# Reviewing a nanobody interface on Chlorobium ZapA

A phenylalanine on a helix of ZapA, a cell division protein from Chlorobium, stands out in a site otherwise rich in arginine, glutamate and glutamine. The binder facing it is a 123-residue nanobody. Structures and changes in binding all come from a model's assessment of each predicted interface, and none is measured.

ZapA sequence: MEKFDVNVYGDTYPLRADTRDAVEKAAGEVDQRMRRFAQQAPSFEPLRLAVLSAVALAEEKLQLEDALAELQRKIEGLNAFVGDNLE

Starting nanobody: QVQLVESGGGLVQAGGSLRLSCAASGATSNLFFMNWFRQAPGKEREFVAAVLVRYGETTYLPSVKGRFTISRDNAKNTVYLQMSSLKPEDTAVYYCGSLALGLGGYSGHKDYWGQGTQVTVSS

This is the structural model for those sequences.
Amino acid sequence: MEKFDVNVYGDTYPLRADTRDAVEKAAGEVDQRMRRFAQQAPSFEPLRLAVLSAVALAEEKLQLEDALAELQRKIEGLNAFVGDNLE
Amino acid sequence: QVQLVESGGGLVQAGGSLRLSCAASGATSNLFFMNWFRQAPGKEREFVAAVLVRYGETTYLPSVKGRFTISRDNAKNTVYLQMSSLKPEDTAVYYCGSLALGLGGYSGHKDYWGQGTQVTVSS
């Protein structure tokens, strides 16, 4: 792994990663959330914006997990229907 | 789609109070912030207050802290701005805004704005 400097909300962080694209994409997800949240509530300090970005990422992850579970249920139902019609 | 409708603006004397309301309708389950901004004639839009929809944390423009209170009625998807000790410099169009989270990374987030309500503070 190589060391890459990434910019997050005006600060530079040296991070080790397999590729520059991977680390920059992940840093971008944090950076852009912090900047959007600062536009919505400019009086928050940067540490608070980072915590809120982590909370938002967690909520988005949980929503994606729910969507995946629902898709999996639909696939199981389709598999059962296909199986019934082959017998 | 989220729609935001402000109300409660009007004319009030300095030292007086007003309560603004912002009703949110539509697909409101992903709202992360609700906030108030204001714009006086010839000036840029200025942040006033924000609340985290699910967590209740609030933050304020320093010049209104202690005079204005933002609050939320979860049952009605409505945000309020209680304004007290009003000054002529608080005269502006007040806009309700919100940020909704999206599932396609940061680019899926969406901003919504109301049409504004006029607050005029006379001396």

Numbering runs sequentially along each chain, with no antibody scheme. All changes are in the nanobody, and each mutant is compared with the parent, the best design so far.

At the start, the nanobody's Phe32, Phe33, Leu99 and Leu101 surround that phenylalanine, ZapA's Phe37. CDR2 reaches the target's Phe44, Arg48 and Glu59, while CDR3 runs along its helix from Glu29 to Gln40.

## F32L, L52M and H109Y

The predicted effect of F32L, L52M and H109Y is strongly negative. In the parent, Phe32 of CDR1 covers ZapA's Phe37, Val55, Ala56 and Glu59, Leu52 of CDR2 meets the target's own Leu52, and His109 of CDR3 hydrogen-bonds to target Glu60. The mutant has no reliable pose, so the cause cannot be located.

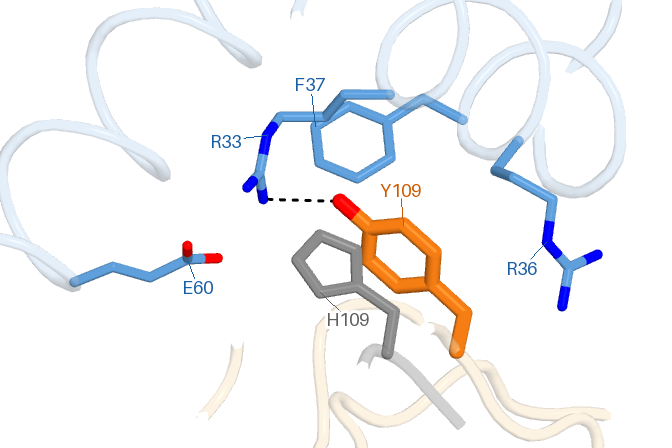
H109Y beside ZapA's Arg33, Arg36, Phe37 and Glu60, with the old side chain gray, the new one orange and target residues blue. Dashes in these pictures mark polar contacts in a single prediction; the text follows the consensus of the predictions, so the two can differ.

## G105P and D111W

G105P with D111W, both in CDR3, has a large negative predicted effect. Gly105 only grazes the target, whereas Asp111 forms a salt bridge with ZapA's Arg36 and a hydrogen bond with its Gln40. Proline restricts the backbone and tryptophan adds bulk. Either might disturb the loop, but the model cannot place this mutant confidently.

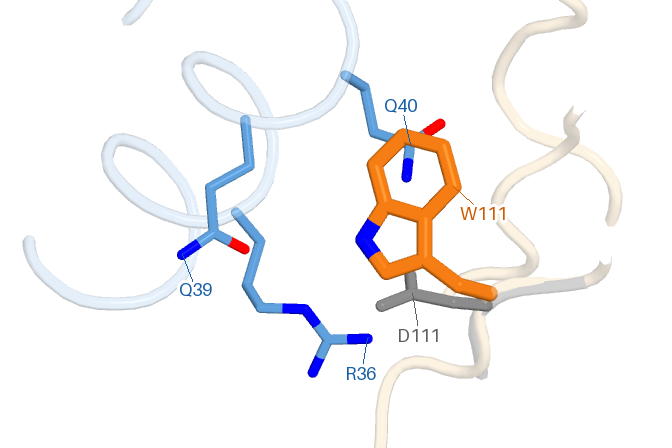
D111W laid onto the parent's pose, near ZapA's Arg36, Gln39 and Gln40.

## L99M, L101N and Y106N

For the CDR3 changes L99M, L101N and Y106N, the predicted effect is negative. Met99 keeps leucine's contacts and adds ZapA's Arg36. Asn101 trades packing on the target's Phe37, Ala56, Glu59 and Glu60 for a hydrogen bond to its Arg33. Asn106 gives up tyrosine's hold on the target helix from Gly28 to Arg33. The new bond probably cannot repay so much uncovered surface.

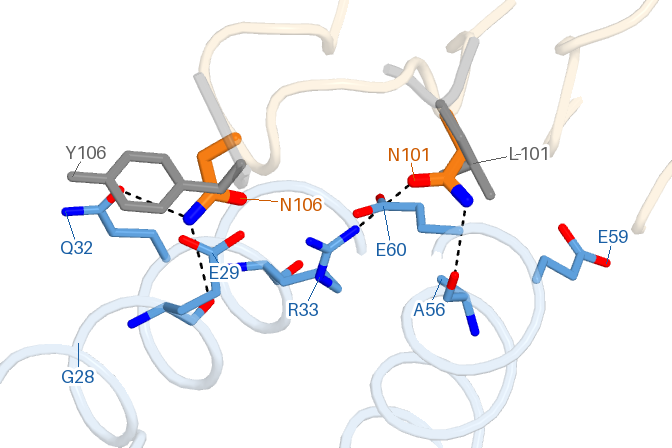
Y106N and L101N with ZapA's Glu29, Gln32, Arg33, Glu59 and Glu60.

## A50L and L99V

A50L and L99V together are strongly negative in the prediction. Leu50 in CDR2 gains packing against ZapA's Ala41, but the shorter Val99 loses the target's Phe37 and retains only its Gln40. The nanobody's Phe33 also comes away from target Ala41 and Phe44, suggesting a loosened hydrophobic centre.

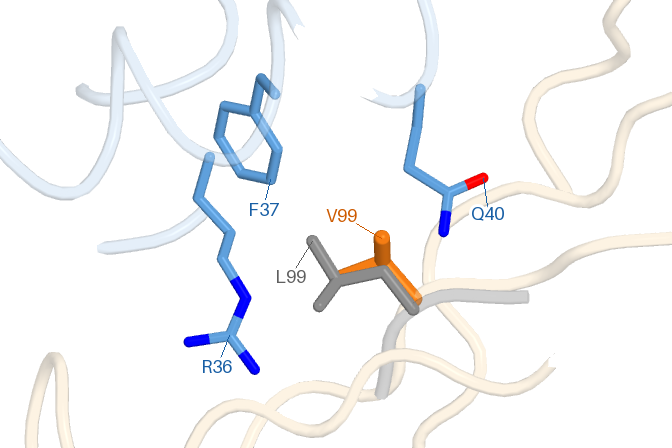
L99V facing ZapA's Arg36, Phe37 and Gln40.

## L101Q, Y106P and H109Y

With L101Q, Y106P and H109Y, the predicted effect is positive, and this mutant becomes the parent. Gln101 replaces leucine's packing with hydrogen bonds to ZapA's Glu59 and Glu60. Pro106 still lies against target Glu29, Gln32 and Arg33, and the backbone hydrogen bond here moves from Glu29 to Arg36. Tyr109 keeps histidine's bonds, adds one to the target's Arg33 and reaches its Phe37.

A plausible reading is that tyrosine takes over covering that ring while glutamine serves the acidic edge, though no single change can be credited. H109Y also appears in the first mutant, so its companions evidently matter.

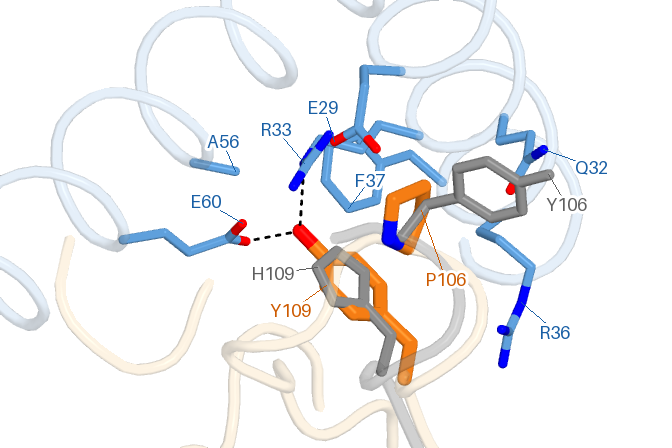
H109Y and Y106P among ZapA's Glu29, Gln32, Arg33, Arg36, Phe37 and Glu60.

## Y55N and P106N

Y55N plus P106N produces a large negative predicted effect. In CDR2, Tyr55 rests on ZapA's Val55 and hydrogen-bonds to its Glu59, and asparagine does neither. Asn106 gains hydrogen bonds to target Glu29 and Gln32, but Tyr109 loses its bonds to the target's Arg33 and Arg36. Removing the aromatic ring or relaxing CDR3 could each outweigh the gains.

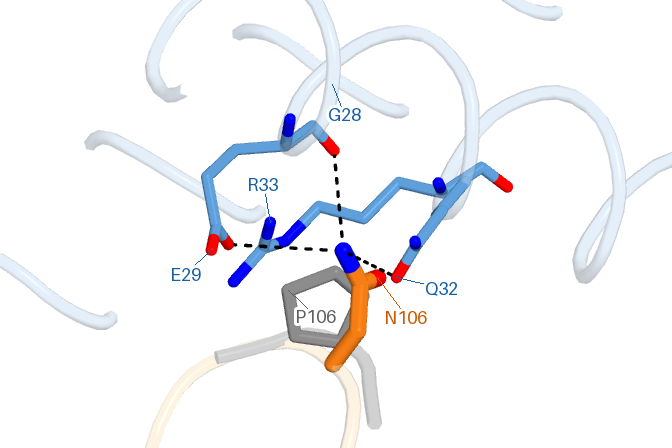
P106N alongside ZapA's Gly28, Glu29, Gln32 and Arg33.

## N35T and Y109H

The prediction for N35T with Y109H is strongly negative. Asn35 in CDR1 hydrogen-bonds to both the backbone and side chain of ZapA's Gln40, an arrangement threonine may be too short to copy. Histidine likewise has less reach than Tyr109. With no dependable pose, both explanations remain tentative.

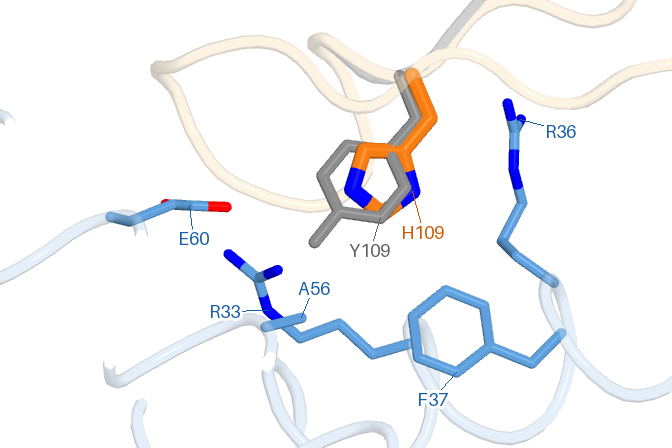
Y109H near ZapA's Arg33, Arg36, Phe37, Ala56 and Glu60.

## Q101L and Y109H

Reverting through Q101L and Y109H has a negative predicted effect. Leu101 returns to ZapA's Phe37 but cannot hydrogen-bond to its Glu59 and Glu60, and His109 retains only the backbone bond to target Arg36. Pro106 is still present, so proline alone does not reproduce the parent's advantage.

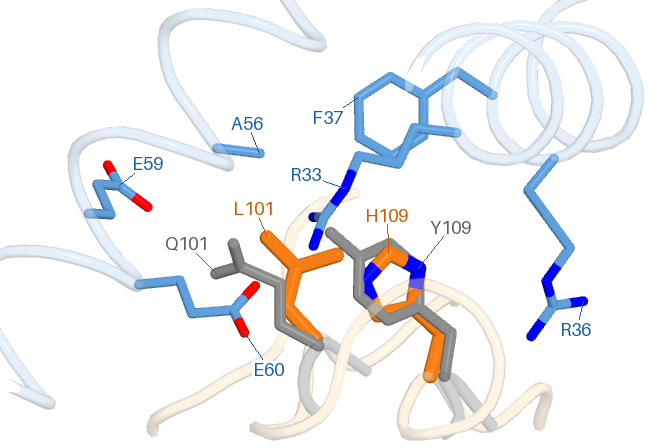
Y109H and Q101L with ZapA's Arg33, Arg36, Phe37, Glu59 and Glu60.

## E57L, Q101L and Y109D

E57L, Q101L and Y109D give a negative predicted effect. Leu57 in CDR2 lies against ZapA's Phe44 and Arg48 without glutamate's salt bridge, and Leu101 again forfeits the bonds to the target's glutamates. Asp109 pairs with target Arg33 but leaves Phe37 and Glu60. Matching one charge seems a poor substitute for tyrosine's broad fit.

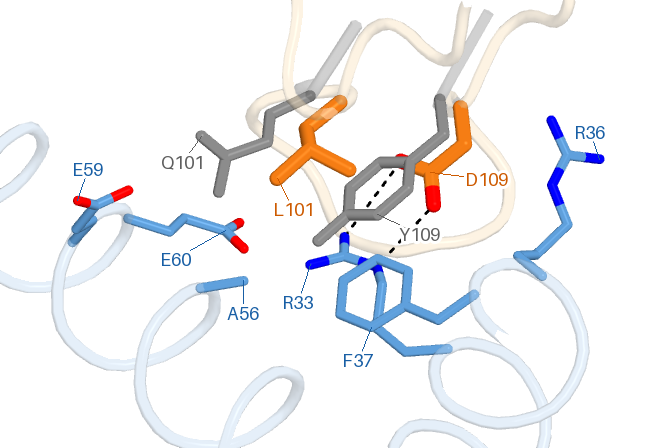
Y109D and Q101L beside ZapA's Arg33, Arg36, Phe37, Glu59 and Glu60.

## S98D and L103M

A strongly negative predicted effect follows S98D and L103M in CDR3. Ser98 only brushes ZapA's Gln40, while Leu103 sits against its Glu60, Gln63 and Leu64. A charge at the loop's base may be hard to accommodate, but the pose is too uncertain to say.

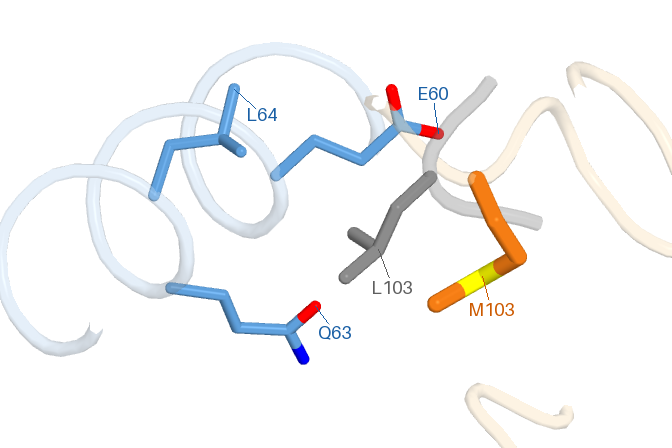
L103M near ZapA's Glu60, Gln63 and Leu64.

## Y55L and D111N

For Y55L with D111N, the predicted effect is large and negative. Leu55 abandons ZapA's Val55 and Glu59, so hydrophobicity alone does not appear to replace tyrosine. Asn111 loses aspartate's bonds to target Arg36 and Gln40, and Gln101 also releases the target's Glu59. Both sides of the interface give up polar contacts.

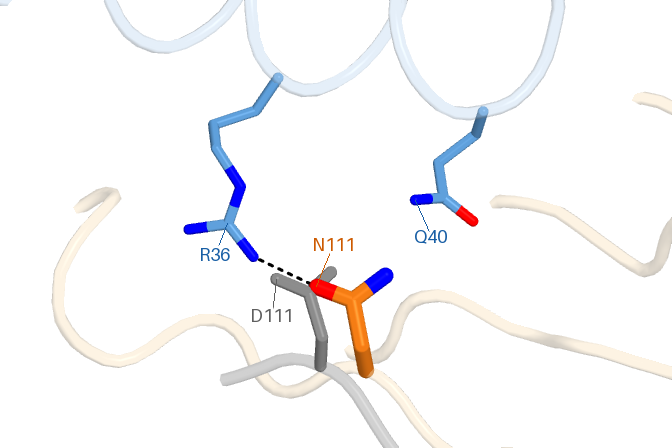
D111N next to ZapA's Arg36 and Gln40.

## F33Y, L99F and L103M

F33Y, L99F and L103M are predicted to have a strongly negative effect. Phe33 and Leu99 both press against ZapA's Phe37 and Gln40, so enlarging them together may crowd the centre. No trustworthy pose confirms this, and L103M, also present in an earlier mutant the model could not place, may contribute.

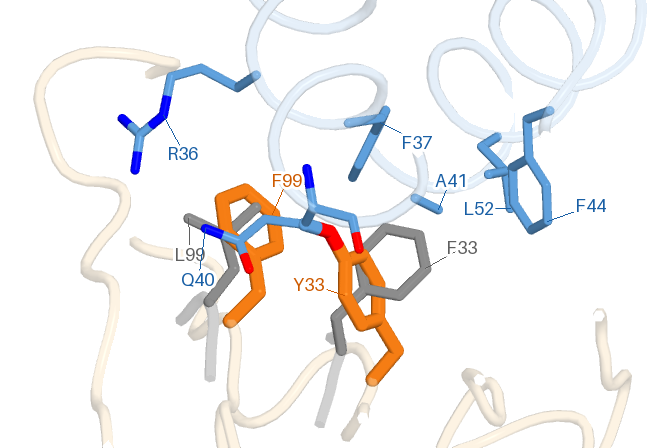
F33Y and L99F around ZapA's Arg36, Phe37, Gln40, Ala41 and Phe44.

## R54P and G105Q

The predicted effect of R54P and G105Q is negative. Proline removes the salt bridge from Arg54 in CDR2 to ZapA's Glu59, and neighbouring Tyr55 stops packing against that glutamate. Gln105, like glycine, hardly meets the target. The disrupted CDR2 contacts are the likelier explanation.

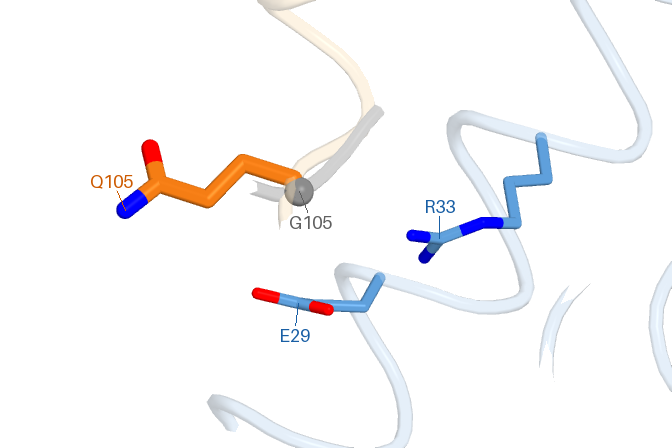
G105Q near ZapA's Glu29 and Arg33.

## F33W, R54K and Y55R

Combining F33W, R54K and Y55R is strongly negative in the model. Trp33 keeps ZapA's Phe37 and Phe44 and reaches its Leu52, but the nanobody's Asn35 and framework Phe47 lose contacts around target Gln40 and Pro42. Lys54 touches the target's Glu59 without a salt bridge, and Arg55 scarcely reaches it. Positive charge near this glutamate appears insufficient without the geometry to pair.

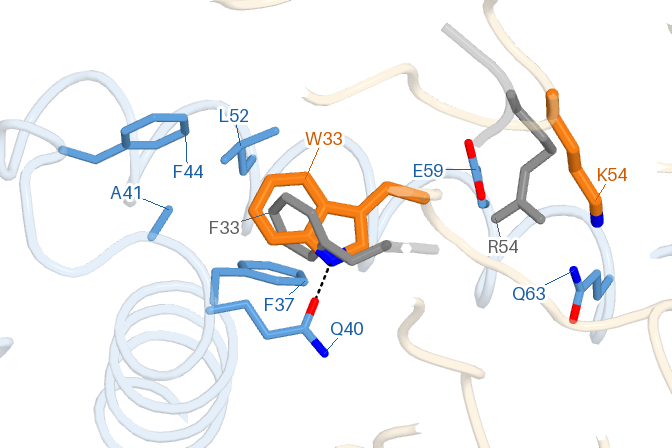
F33W and R54K with ZapA's Phe37, Gln40, Phe44, Leu52 and Glu59.

## E57L and S98G

E57L with S98G is essentially neutral in the prediction, and the parent is retained. Leu57 loses the salt bridge to ZapA's Arg48 but packs against that residue and Phe44. Gly98 remains as peripheral as serine. The bridge looks replaceable, which suggests the earlier E57L mutant suffered mainly from its CDR3 changes.

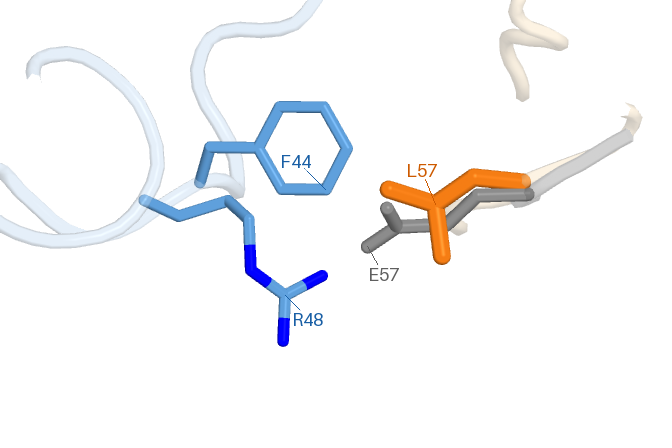
E57L against ZapA's Phe44 and Arg48.

## N30Y and L99T

N30Y and L99T carry a large negative predicted effect. Tyr30 in CDR1 only skims ZapA's Gln63, as asparagine does in the parent. Thr99 withdraws from target Arg36 and Phe37 and hardly reaches Gln40. As with valine, a short branched side chain probably leaves a gap at the centre.

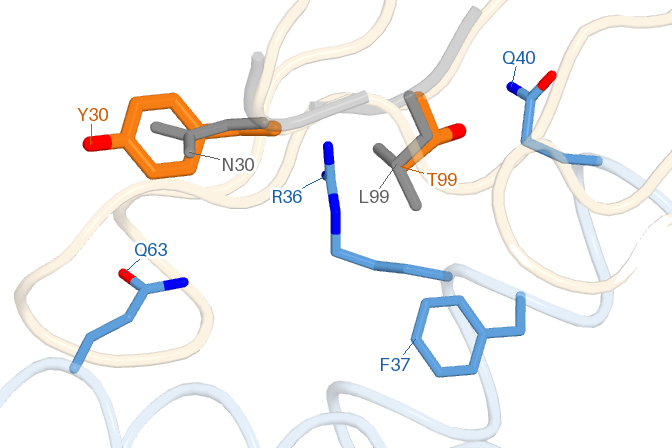
L99T and N30Y with ZapA's Arg36, Phe37, Gln40 and Gln63.

## F32Y and L103S

For F32Y and L103S, the predicted effect is negative. Tyr32 preserves packing on ZapA's Phe37 and Ala56 and adds a hydrogen bond to its Glu60. Ser103, however, loses leucine's contacts with target Glu60, Gln63 and Leu64, and Gln101 swaps the target's Glu59 for Gln63. The lost packing may outweigh the added bond.

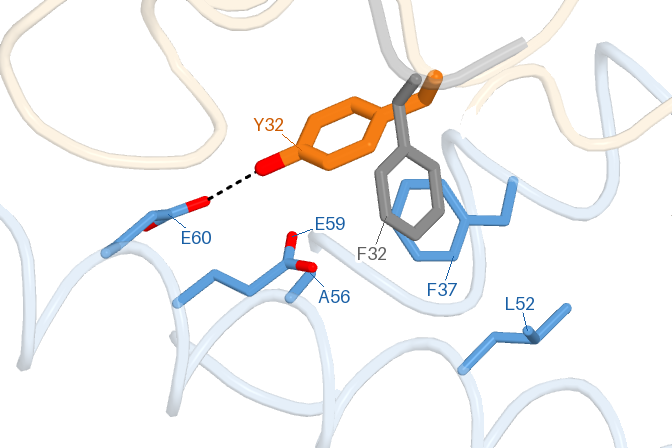
F32Y among ZapA's Phe37, Leu52, Ala56, Glu59 and Glu60.

## L52V and D111G

L52V with D111G has a positive predicted effect, and both changes are kept. Val52 holds ZapA's Leu52 and adds its Phe44, while the nanobody's Ala50, Glu57 and Tyr60 gain contacts with target Ala41, Arg48 and Ser43, respectively. Gly111 surrenders the bonds to the target's Arg36 and Gln40.

The smaller side chains may let CDR2 settle closer, although their contributions are not separated. The Asp111 salt bridge is dispensable here, which points toward Y55L as the main liability in the earlier D111N mutant.

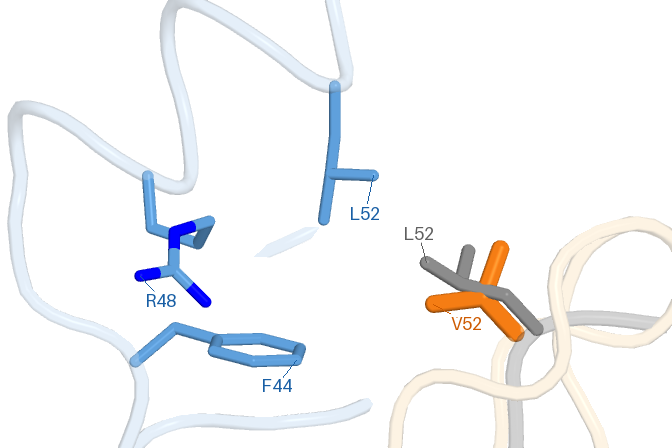
L52V beside ZapA's Phe44, Arg48 and Leu52.

## The resulting design

The best design overall carries L52V, L101Q, Y106P, H109Y and D111G. Its interface is confidently modelled and is predicted to improve on the start.

Final nanobody: QVQLVESGGGLVQAGGSLRLSCAASGATSNLFFMNWFRQAPGKEREFVAAVVVRYGETTYLPSVKGRFTISRDNAKNTVYLQMSSLKPEDTAVYYCGSLAQGLGGPSGYKGYWGQGTQVTVSS

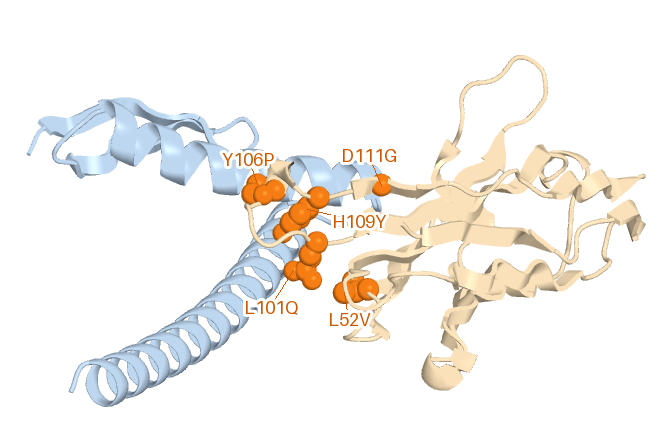
The final complex, with ZapA pale blue, the nanobody pale orange and side chains differing from the start as orange spheres.

## What ZapA wants from a binder

Every mutant combines changes, so preferences at individual positions are inferences. The predictions favor a closely fitted cover over ZapA's Phe37, supplied by the nanobody's Phe32, Phe33, Leu99 and Tyr109. Beside it, they favor keeping Asn35 bonded to target Gln40, with Phe47 and a compact Val52 against the target's loop from Ala41 to Phe44.

At ZapA's Glu59 and Glu60, the predictions favor hydrogen-bond donors with sufficient reach: Arg54, Tyr55, Gln101 and Tyr109. The nanobody's Leu103 supplies hydrophobic contact with target Leu64, and Pro106 fits along the helix at target Glu29 to Arg33. Binder positions 57 and 111 need not be acidic.

The models argue against shortening Leu99, replacing Tyr55, stripping away Leu103's packing or adding bulk around Phe33. A new hydrogen bond or salt bridge is unlikely to help if it costs the surrounding fit.